The target is a Tsi6 domain-containing protein from Acinetobacter: MKSSNPQKTDQFDQIILSRLLADDFAQPQIKDFDFYKERAVSQIQTAIHGIYKSNNQHEFTIAIAQANAFIDAAINFEFIDLTEKAKWLDDVAKAMRAQLIEESA

The starting binder is an antibody Fv: VH: EVQLVESGGGLVQPGGSLKLSCAASGFTFEDYKMNWVRQAPGKGLEWVARIYFKILDYDTYYADSVKDRFTISRDDSKNTAYLQMNNLKTEDTAVYYCARGRKLNRIPFAYWGQGTLVTVSS VL: QTVVTQEPSLTVSPGGTVTLTCGSSTGAVTTRNSPNWVQQKPGQAPRGLIGSTSNRGSGTPARFSGSLLGGKAALTLSGVQPEDEAEYYCLLYYSNAWVFGGGTKLTVL

Folding the sequences together gives this model.
């Protein structure tokens, strides 16, 4: 991979910095595409958990917006494809319905 | 019909331990967060703890007054929530209620059990 | 530490109107605090009346209404009945915790 210009941190700079700051420096972390893909997917999942965790309309609205934004970012960076995007949007819809439907006596 | 039945209360000495149970029926227990609320004799209500459901990895929250001494848990296969109380103090003397948490807090803590009395005294 | 403040007691005549308030030591109460109101009659378990500031629970009589008023949560009872004599607790949500007020004892004379 070609190194980027000095205004941007490239993948190799991230690897070197990560190694210098790691708690377990004897086992270095490789920050490649798969590493950042896992982080992007984790962000989507955390945002969807935020929908389930919301306690009022304000938190609910913000959590949905965050989930949609992270899904949009992940597809734009090619961390997920259209099939994966559709699945995540369905998971957002499921979380929304779970919070809106309440069983009563 | 939504029902919550607390049990496990009793007399215990300071420093002792006790585990409360809340048996739930009439709703899909595994989909709801559950709370414990207590009321000291002649006093007001105090929120104690909350546990979320499986999708949120059963995340828990505690009032500062009980943090590190009480542990809330649940068993979805038994439709039961629990409150493990350790290192009990006389100020923990109260009726303990379980209550079903709201989704989005649209309908308040509408469903409460009858309560179980915990007395902490020497 | 957060304190939620309610009037200790209020008195109202049957058929009258009374408003209970619920203030927060952290500042103005907003919908983000998800104000809730709980009724407890002597010797009974509590029951929820109002959630999310103004939403009546199933079985909450129409004479109970919730609102925000002057930076506080408010519970208004219009056309008070003798069976409304009870203790009323508000509770406010802060981040990851619920905080109850001290309760208002409503006497119907």
């Amino acid at each position: 991979m070609k190194s980027s210009n000095p205004q941007k941190t490239d993948q190799f700079d991230q690897i070197i910095l990560s190694r210098l700051l790691a708690d377990d420096f004897a086992q270095p972390q490789i920050k490649d595409f798969d590493f950042y893909k896992e982080r992007a997917v984790s962000q989507i999942q955390t945002a969807i958990h935020g929908i389930y965790k919301s306690n009022n309309q304000h938190e609910f609205t913000i959590a949905i917006a965050q989930a949609n934004a992270f899904i949009d970012a992940a597809i734009n960076f090619e961390f997920i494809d259209l099939t994966e995007k559709a699945k995540w949007l369905d998971d957002v819809a499921k979380a929304m319905r779970a919070q809106l439907i309440e069983e009563s006596a | 019909e939504v029902q919550l039945v607390e049990s496990g209360g009793g007399l215990v000495q300071p420093g002792g331990s006790l585990k409360l149970s809340c048996a739930a029926s009439g709703f899909t227990f595994e989909d709801y967060k559950m709370n414990w609320v207590r009321q000291a004799p002649g006093k007001g209500l105090e929120w104690v703890a909350r546990i979320y459901f499986k999708i949120l990895d059963y995340d828990t929250y505690y009032a500062d007054s009980v943090k590190d001494r009480f542990t809330i848990s649940r068993d979805d296969s038994k439709n039961t929530a629990y409150l493990q109380m350790n290192n009990l103090k006389t100020e923990d003397t109260a009726v303990y209620y379980c209550a079903r948490g709201r989704k989005l807090n649209r309908i308040p803590f509408a469903y409460w059990g009858q309560g179980t009395l915990v007395t902490v005294s020497s | 530490q957060t304190v939620v403040t309610q009037e200790p007691s209020l008195t109202v005549s049957p058929g009258g109107t009374v408003t209970l308030t619920c203030g927060s030591s952290t500042g103005a109460v907003t919908t983000r605090n998800s104000p809730n109101w709980v009724q407890q009659k002597p010797g009974q378990a509590p029951r929820g009346l109002i959630g999310s500031t103004s939403n009546r629970g199933s079985g909450t009589p129409a004479r109970f209404s919730g609102s925000l008023l002057g930076g506080k949560a408010a519970l208004t009872l219009s056309g008070v009945q003798p069976e409304d004599e009870a203790e009323y607790y508000c509770l406010l949500y802060y981040s990851n915790a619920w905080v109850f007020g001290g309760g208002t004892k409503l006497t119907v004379l």

The site spans target residues His49 to Phe60 and Ala98 to Ala105, both part helix and part loop. Binder residues carry H: (heavy) or L: (light), target residues have no prefix, and numbering is sequential along each chain. Every structure and binding outcome here is computed rather than measured. Each design is compared with the baseline, the best sequence so far.

Problem: What does serine in place of H:Asp31, in CDR-H1, do?

Solution: It ranks better and becomes the baseline. The aspartate has no steady target contact, whereas serine hydrogen-bonds to Glu103. A neutral hydroxyl probably suits this acidic neighbour better than another negative charge.

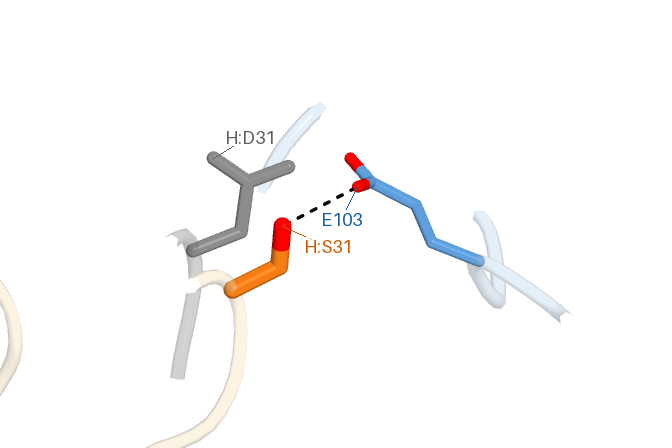
Serine in place of H:Asp31 beside Glu103, with the old side chain gray, the new one orange and the target blue. In every panel, a dashed line is a polar contact in that particular model; only those that persist from model to model count as bonds in the text.

Problem: How does serine in place of H:Tyr52, in CDR-H2, fare?

Solution: It ranks far worse. The tyrosine lies against Lys53 and hydrogen-bonds to that residue's backbone and to Asn55. With serine, the binder cannot be placed reliably, suggesting that a short hydroxyl side chain cannot stand in for the ring.

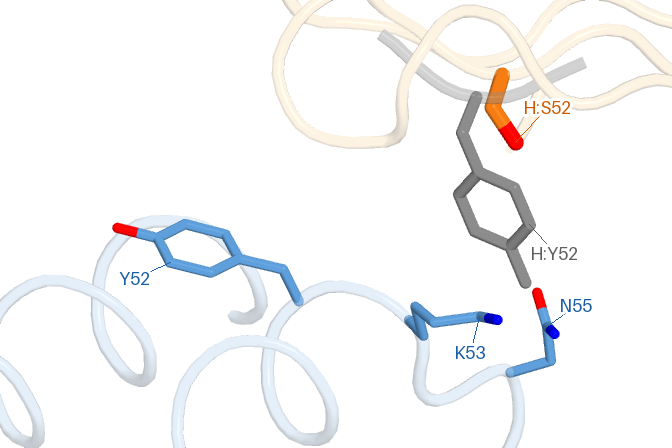
Serine in place of H:Tyr52, with target Tyr52, Lys53 and Asn55.

Problem: What follows from glycine in place of H:Asn105, in CDR-H3?

Solution: It is predicted to be tolerated, and the baseline stays. Asparagine only grazes Asn56 in this baseline, and glycine only grazes Asn55, so there seems little to lose.

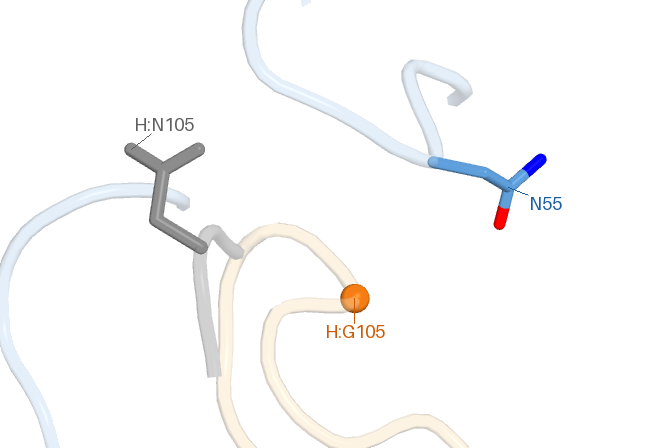
Glycine in place of H:Asn105 near Asn55, with the old binder overlaid on the new pose.

Problem: What about glutamine in place of H:Lys33, in CDR-H1?

Solution: The modelled interaction gets weaker. Lysine hydrogen-bonds to Asn55 and the backbone of Ser54, while glutamine holds no steady contact. The shorter, neutral side chain may reach this loop less well.

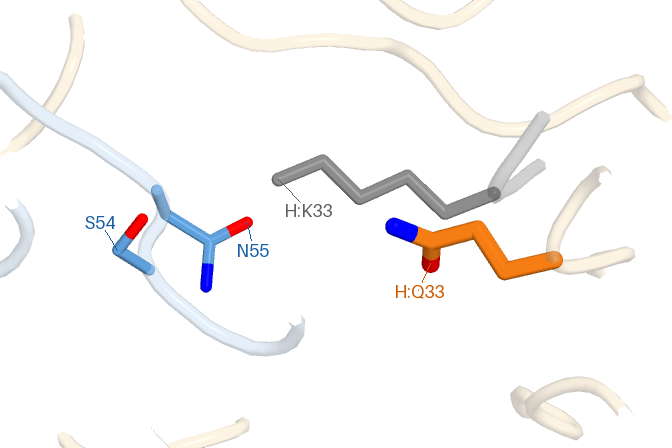
Glutamine in place of H:Lys33, with Ser54 and Asn55.

Problem: How does histidine in place of L:Tyr93, in CDR-L3, compare?

Solution: It comes out behind in the prediction. Tyrosine hydrogen-bonds to Asn55 and Glu59 and rests against both and Asn56. Histidine keeps only the packing with Asn55, probably because it lacks the reach of tyrosine's ring and hydroxyl.

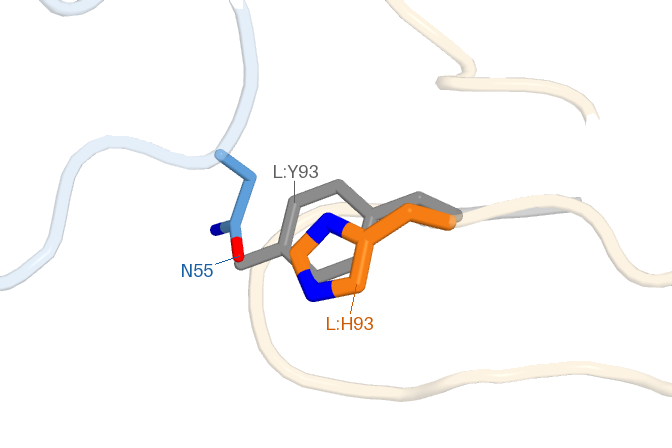
Histidine in place of L:Tyr93 near Asn55, with the old binder overlaid on the new pose.

Problem: What happens with phenylalanine in place of H:Leu56, in CDR-H2?

Solution: It is predicted to be very damaging. Leucine nestles against the target's His49, Tyr52 and Lys53, but phenylalanine yields no trustworthy pose. A rigid ring may fit this helical surface poorly.

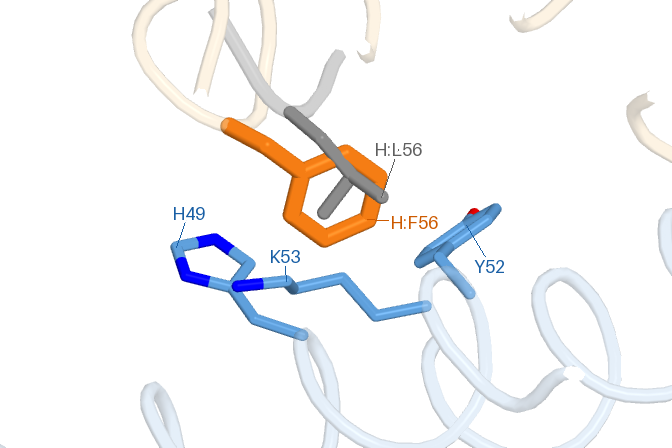
Phenylalanine in place of H:Leu56, with target His49, Tyr52 and Lys53.

Problem: And tryptophan in place of H:Leu56?

Solution: It ranks far worse, again without a dependable model of the complex. Both aromatic results suggest that leucine's size and shape matter beyond its hydrophobicity.

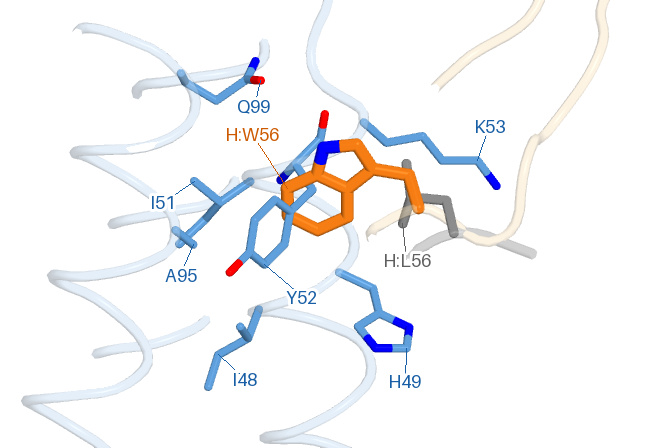
Tryptophan in place of H:Leu56, overlaid on the earlier pose near target His49, Tyr52 and Lys53.

Problem: What is the effect of asparagine in place of H:Phe27, in CDR-H1?

Solution: It is predicted to diminish binding. Phenylalanine merely brushes Glu103, Ser104 and Ala105, and asparagine has no steady contact, so direct contacts explain little. The ring may support its own loop, since H:Thr28, H:Tyr32 and H:Lys33 all lose hydrogen bonds to the target backbone.

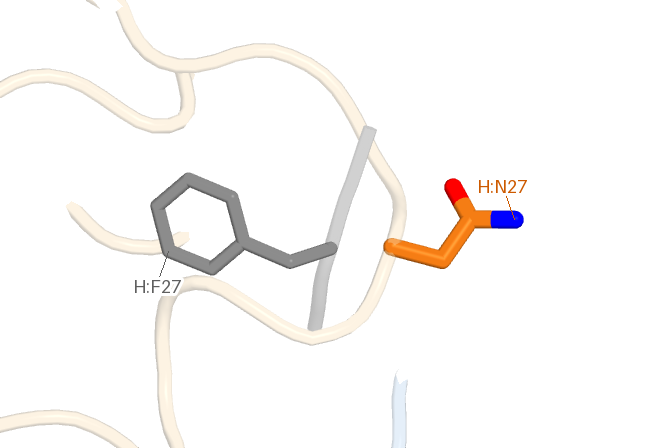
Asparagine in place of H:Phe27, with the old binder overlaid on the new pose and no target residue near enough to draw.

Problem: How does proline in place of L:Ser34, in CDR-L1, fare?

Solution: It comes out ahead in the prediction and joins H:Ser31 in the baseline. Serine and proline both sit against Asn56. Elsewhere, H:Arg102 gains packing with Glu102, while H:Lys33 and H:Tyr52 lose hydrogen bonds. These contacts do not clearly explain the gain, though proline may stiffen the loop in a useful shape.

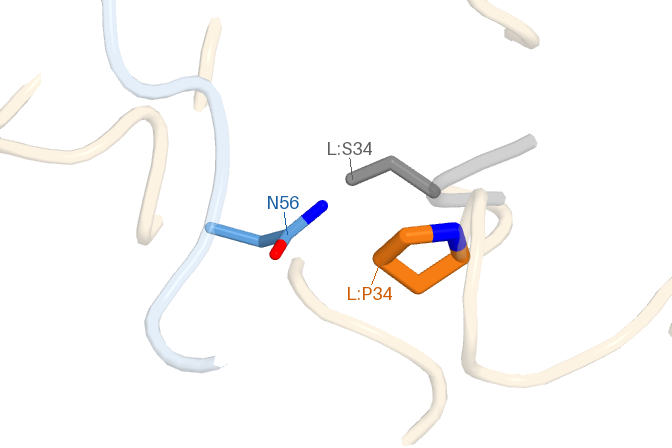
Proline in place of L:Ser34 near Asn56, with the old binder overlaid on the new pose.

Problem: What does leucine in place of H:Lys103, in CDR-H3, do?

Solution: The modelled interaction gets much weaker. Lysine lies along Gln99 and Glu102, and its backbone hydrogen-bonds to Glu102. Leucine retains only the Gln99 contact, suggesting that hydrocarbon alone is insufficient beside the acidic Glu102.

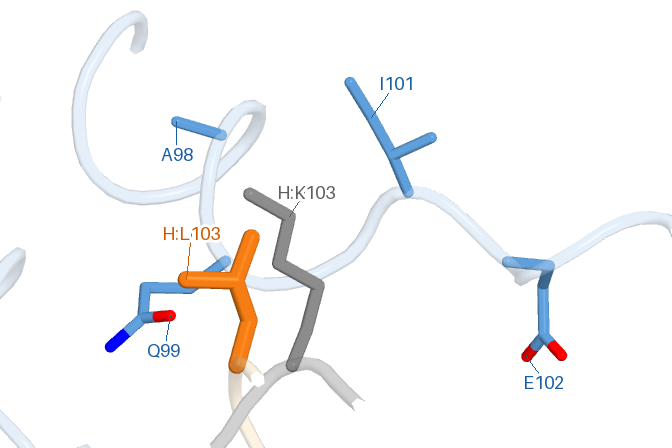
Leucine in place of H:Lys103, with Ala98, Gln99, Ile101 and Glu102.

Problem: What about glutamate in place of H:Lys103?

Solution: It falls far behind in the prediction. Glutamate keeps none of lysine's steady contacts, and H:Tyr32 and H:Arg102 also lose contacts with Glu102. Repulsion between the carboxylates is a likely cause.

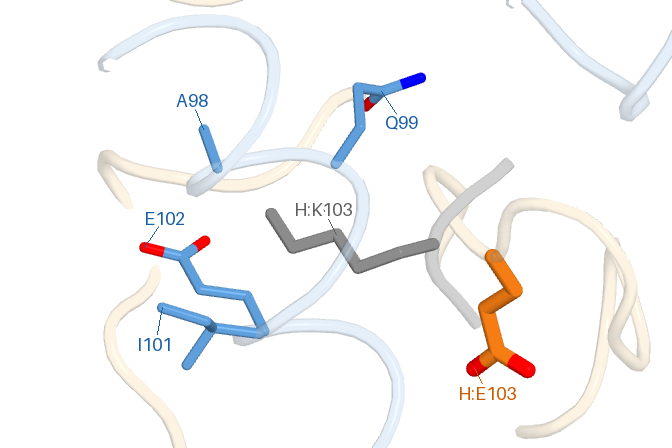
Glutamate in place of H:Lys103, with Ala98, Gln99, Ile101 and Glu102.

Problem: And arginine in place of H:Lys103?

Solution: It ranks about the same, so lysine stays. Arginine preserves lysine's contacts and adds hydrogen bonds to the backbones of Ala98 and Ile101, without evident benefit. Together, the replacements here point to positive charge as the feature that matters.

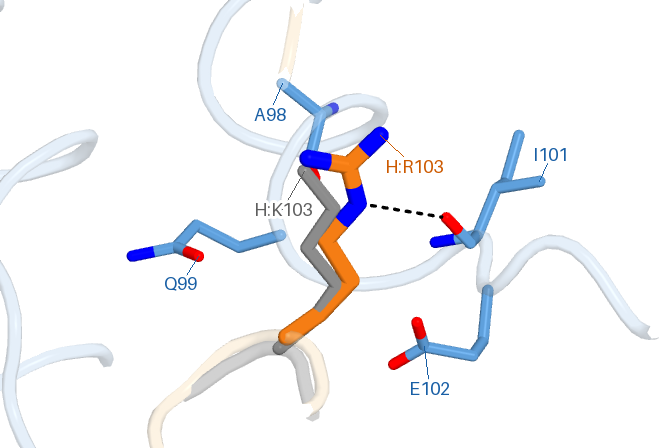
Arginine in place of H:Lys103, with Ala98, Gln99, Ile101 and Glu102.

Problem: What happens with alanine in place of H:Tyr52?

Solution: It is predicted to diminish binding sharply. Tyrosine's packing against Lys53 disappears, and alanine makes no steady contact. Lys53 also loses its salt bridge with H:Asp59 and its hydrogen bond with H:Tyr61. Taken with the serine result, this suggests that the ring organises the contacts around Lys53.

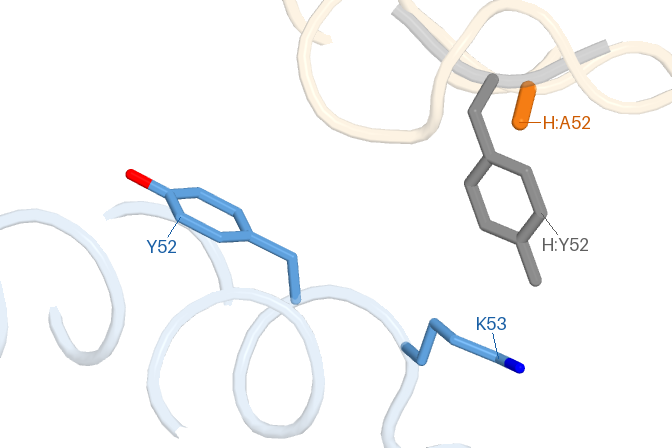
Alanine in place of H:Tyr52, with target Tyr52 and Lys53.

Problem: How does aspartate in place of H:Arg102, in CDR-H3, compare?

Solution: It ranks far worse. Arginine lies against Glu102 and forms a salt bridge with it, whereas aspartate brings a like charge close. The expected repulsion may also unsettle the loop, as H:Leu104 loses its packing with Phe60 and Gln99.

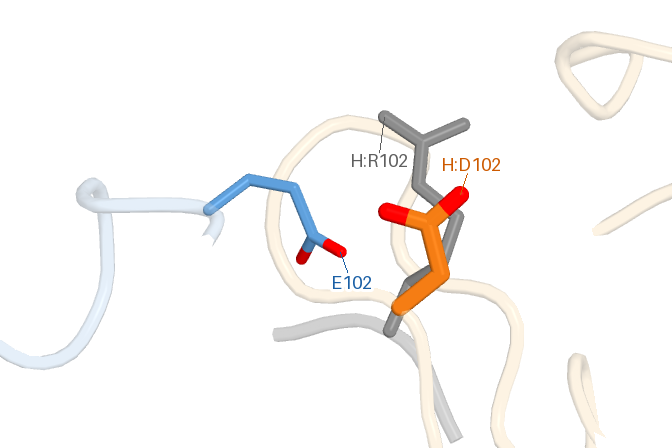
Aspartate in place of H:Arg102, with Glu102.

Problem: What follows from methionine in place of H:Ile55, in CDR-H2?

Solution: The modelled interaction is essentially unchanged, and isoleucine stays. Either residue rests against the target's Tyr52, so this spot appears to accept both branched and unbranched hydrophobic side chains.

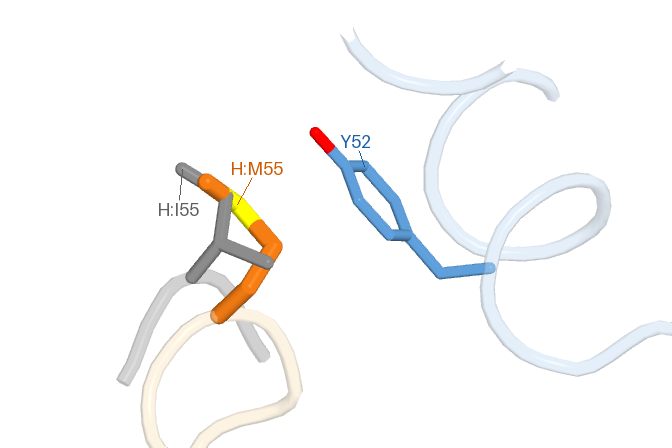
Methionine in place of H:Ile55, with target Tyr52.

The best design overall carries serine in place of H:Asp31 and proline in place of L:Ser34. It ranks far better than the start, and its interface is predicted with confidence.

Its sequence is: VH: EVQLVESGGGLVQPGGSLKLSCAASGFTFESYKMNWVRQAPGKGLEWVARIYFKILDYDTYYADSVKDRFTISRDDSKNTAYLQMNNLKTEDTAVYYCARGRKLNRIPFAYWGQGTLVTVSS VL: QTVVTQEPSLTVSPGGTVTLTCGSSTGAVTTRNPPNWVQQKPGQAPRGLIGSTSNRGSGTPARFSGSLLGGKAALTLSGVQPEDEAEYYCLLYYSNAWVFGGGTKLTVL

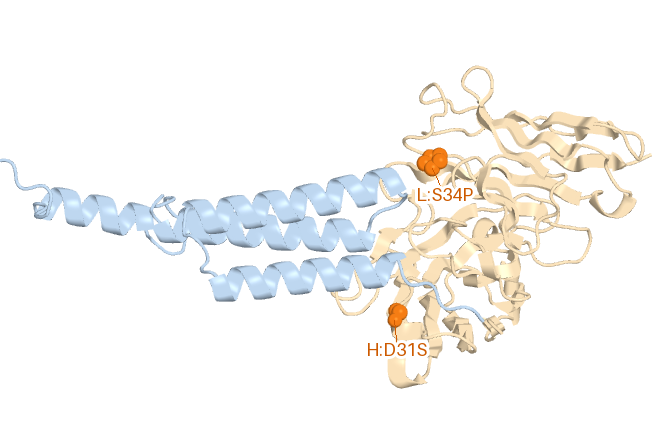
The whole final complex, with the target pale blue, the binder pale orange and the side chains that differ from the start as orange spheres.

Against this target, the predictions favor positive charge facing Glu102. H:Arg100 and H:Arg102 form salt bridges with it, and either lysine or arginine serves at H:103. Nearby, H:Leu104 covers Ser54, Phe60 and Gln99. Around Lys53, they favor tyrosine at H:52, supported by H:Asp59 and H:Tyr61, with leucine at H:56 and isoleucine or methionine at H:55 against the helix.

At the loop holding Asn55 and Asn56, the preferred residues are tyrosine at L:93, proline at L:34 and lysine at H:33. CDR-H1 also does better with phenylalanine at H:27 and serine at H:31. None of those three heavy-chain residues keeps a steady contact in the final model, so their value may be partly indirect. The predictions argue against acidic residues facing Glu102 or Glu103, loss of the charge at H:103, small side chains at H:52 and aromatic rings at H:56.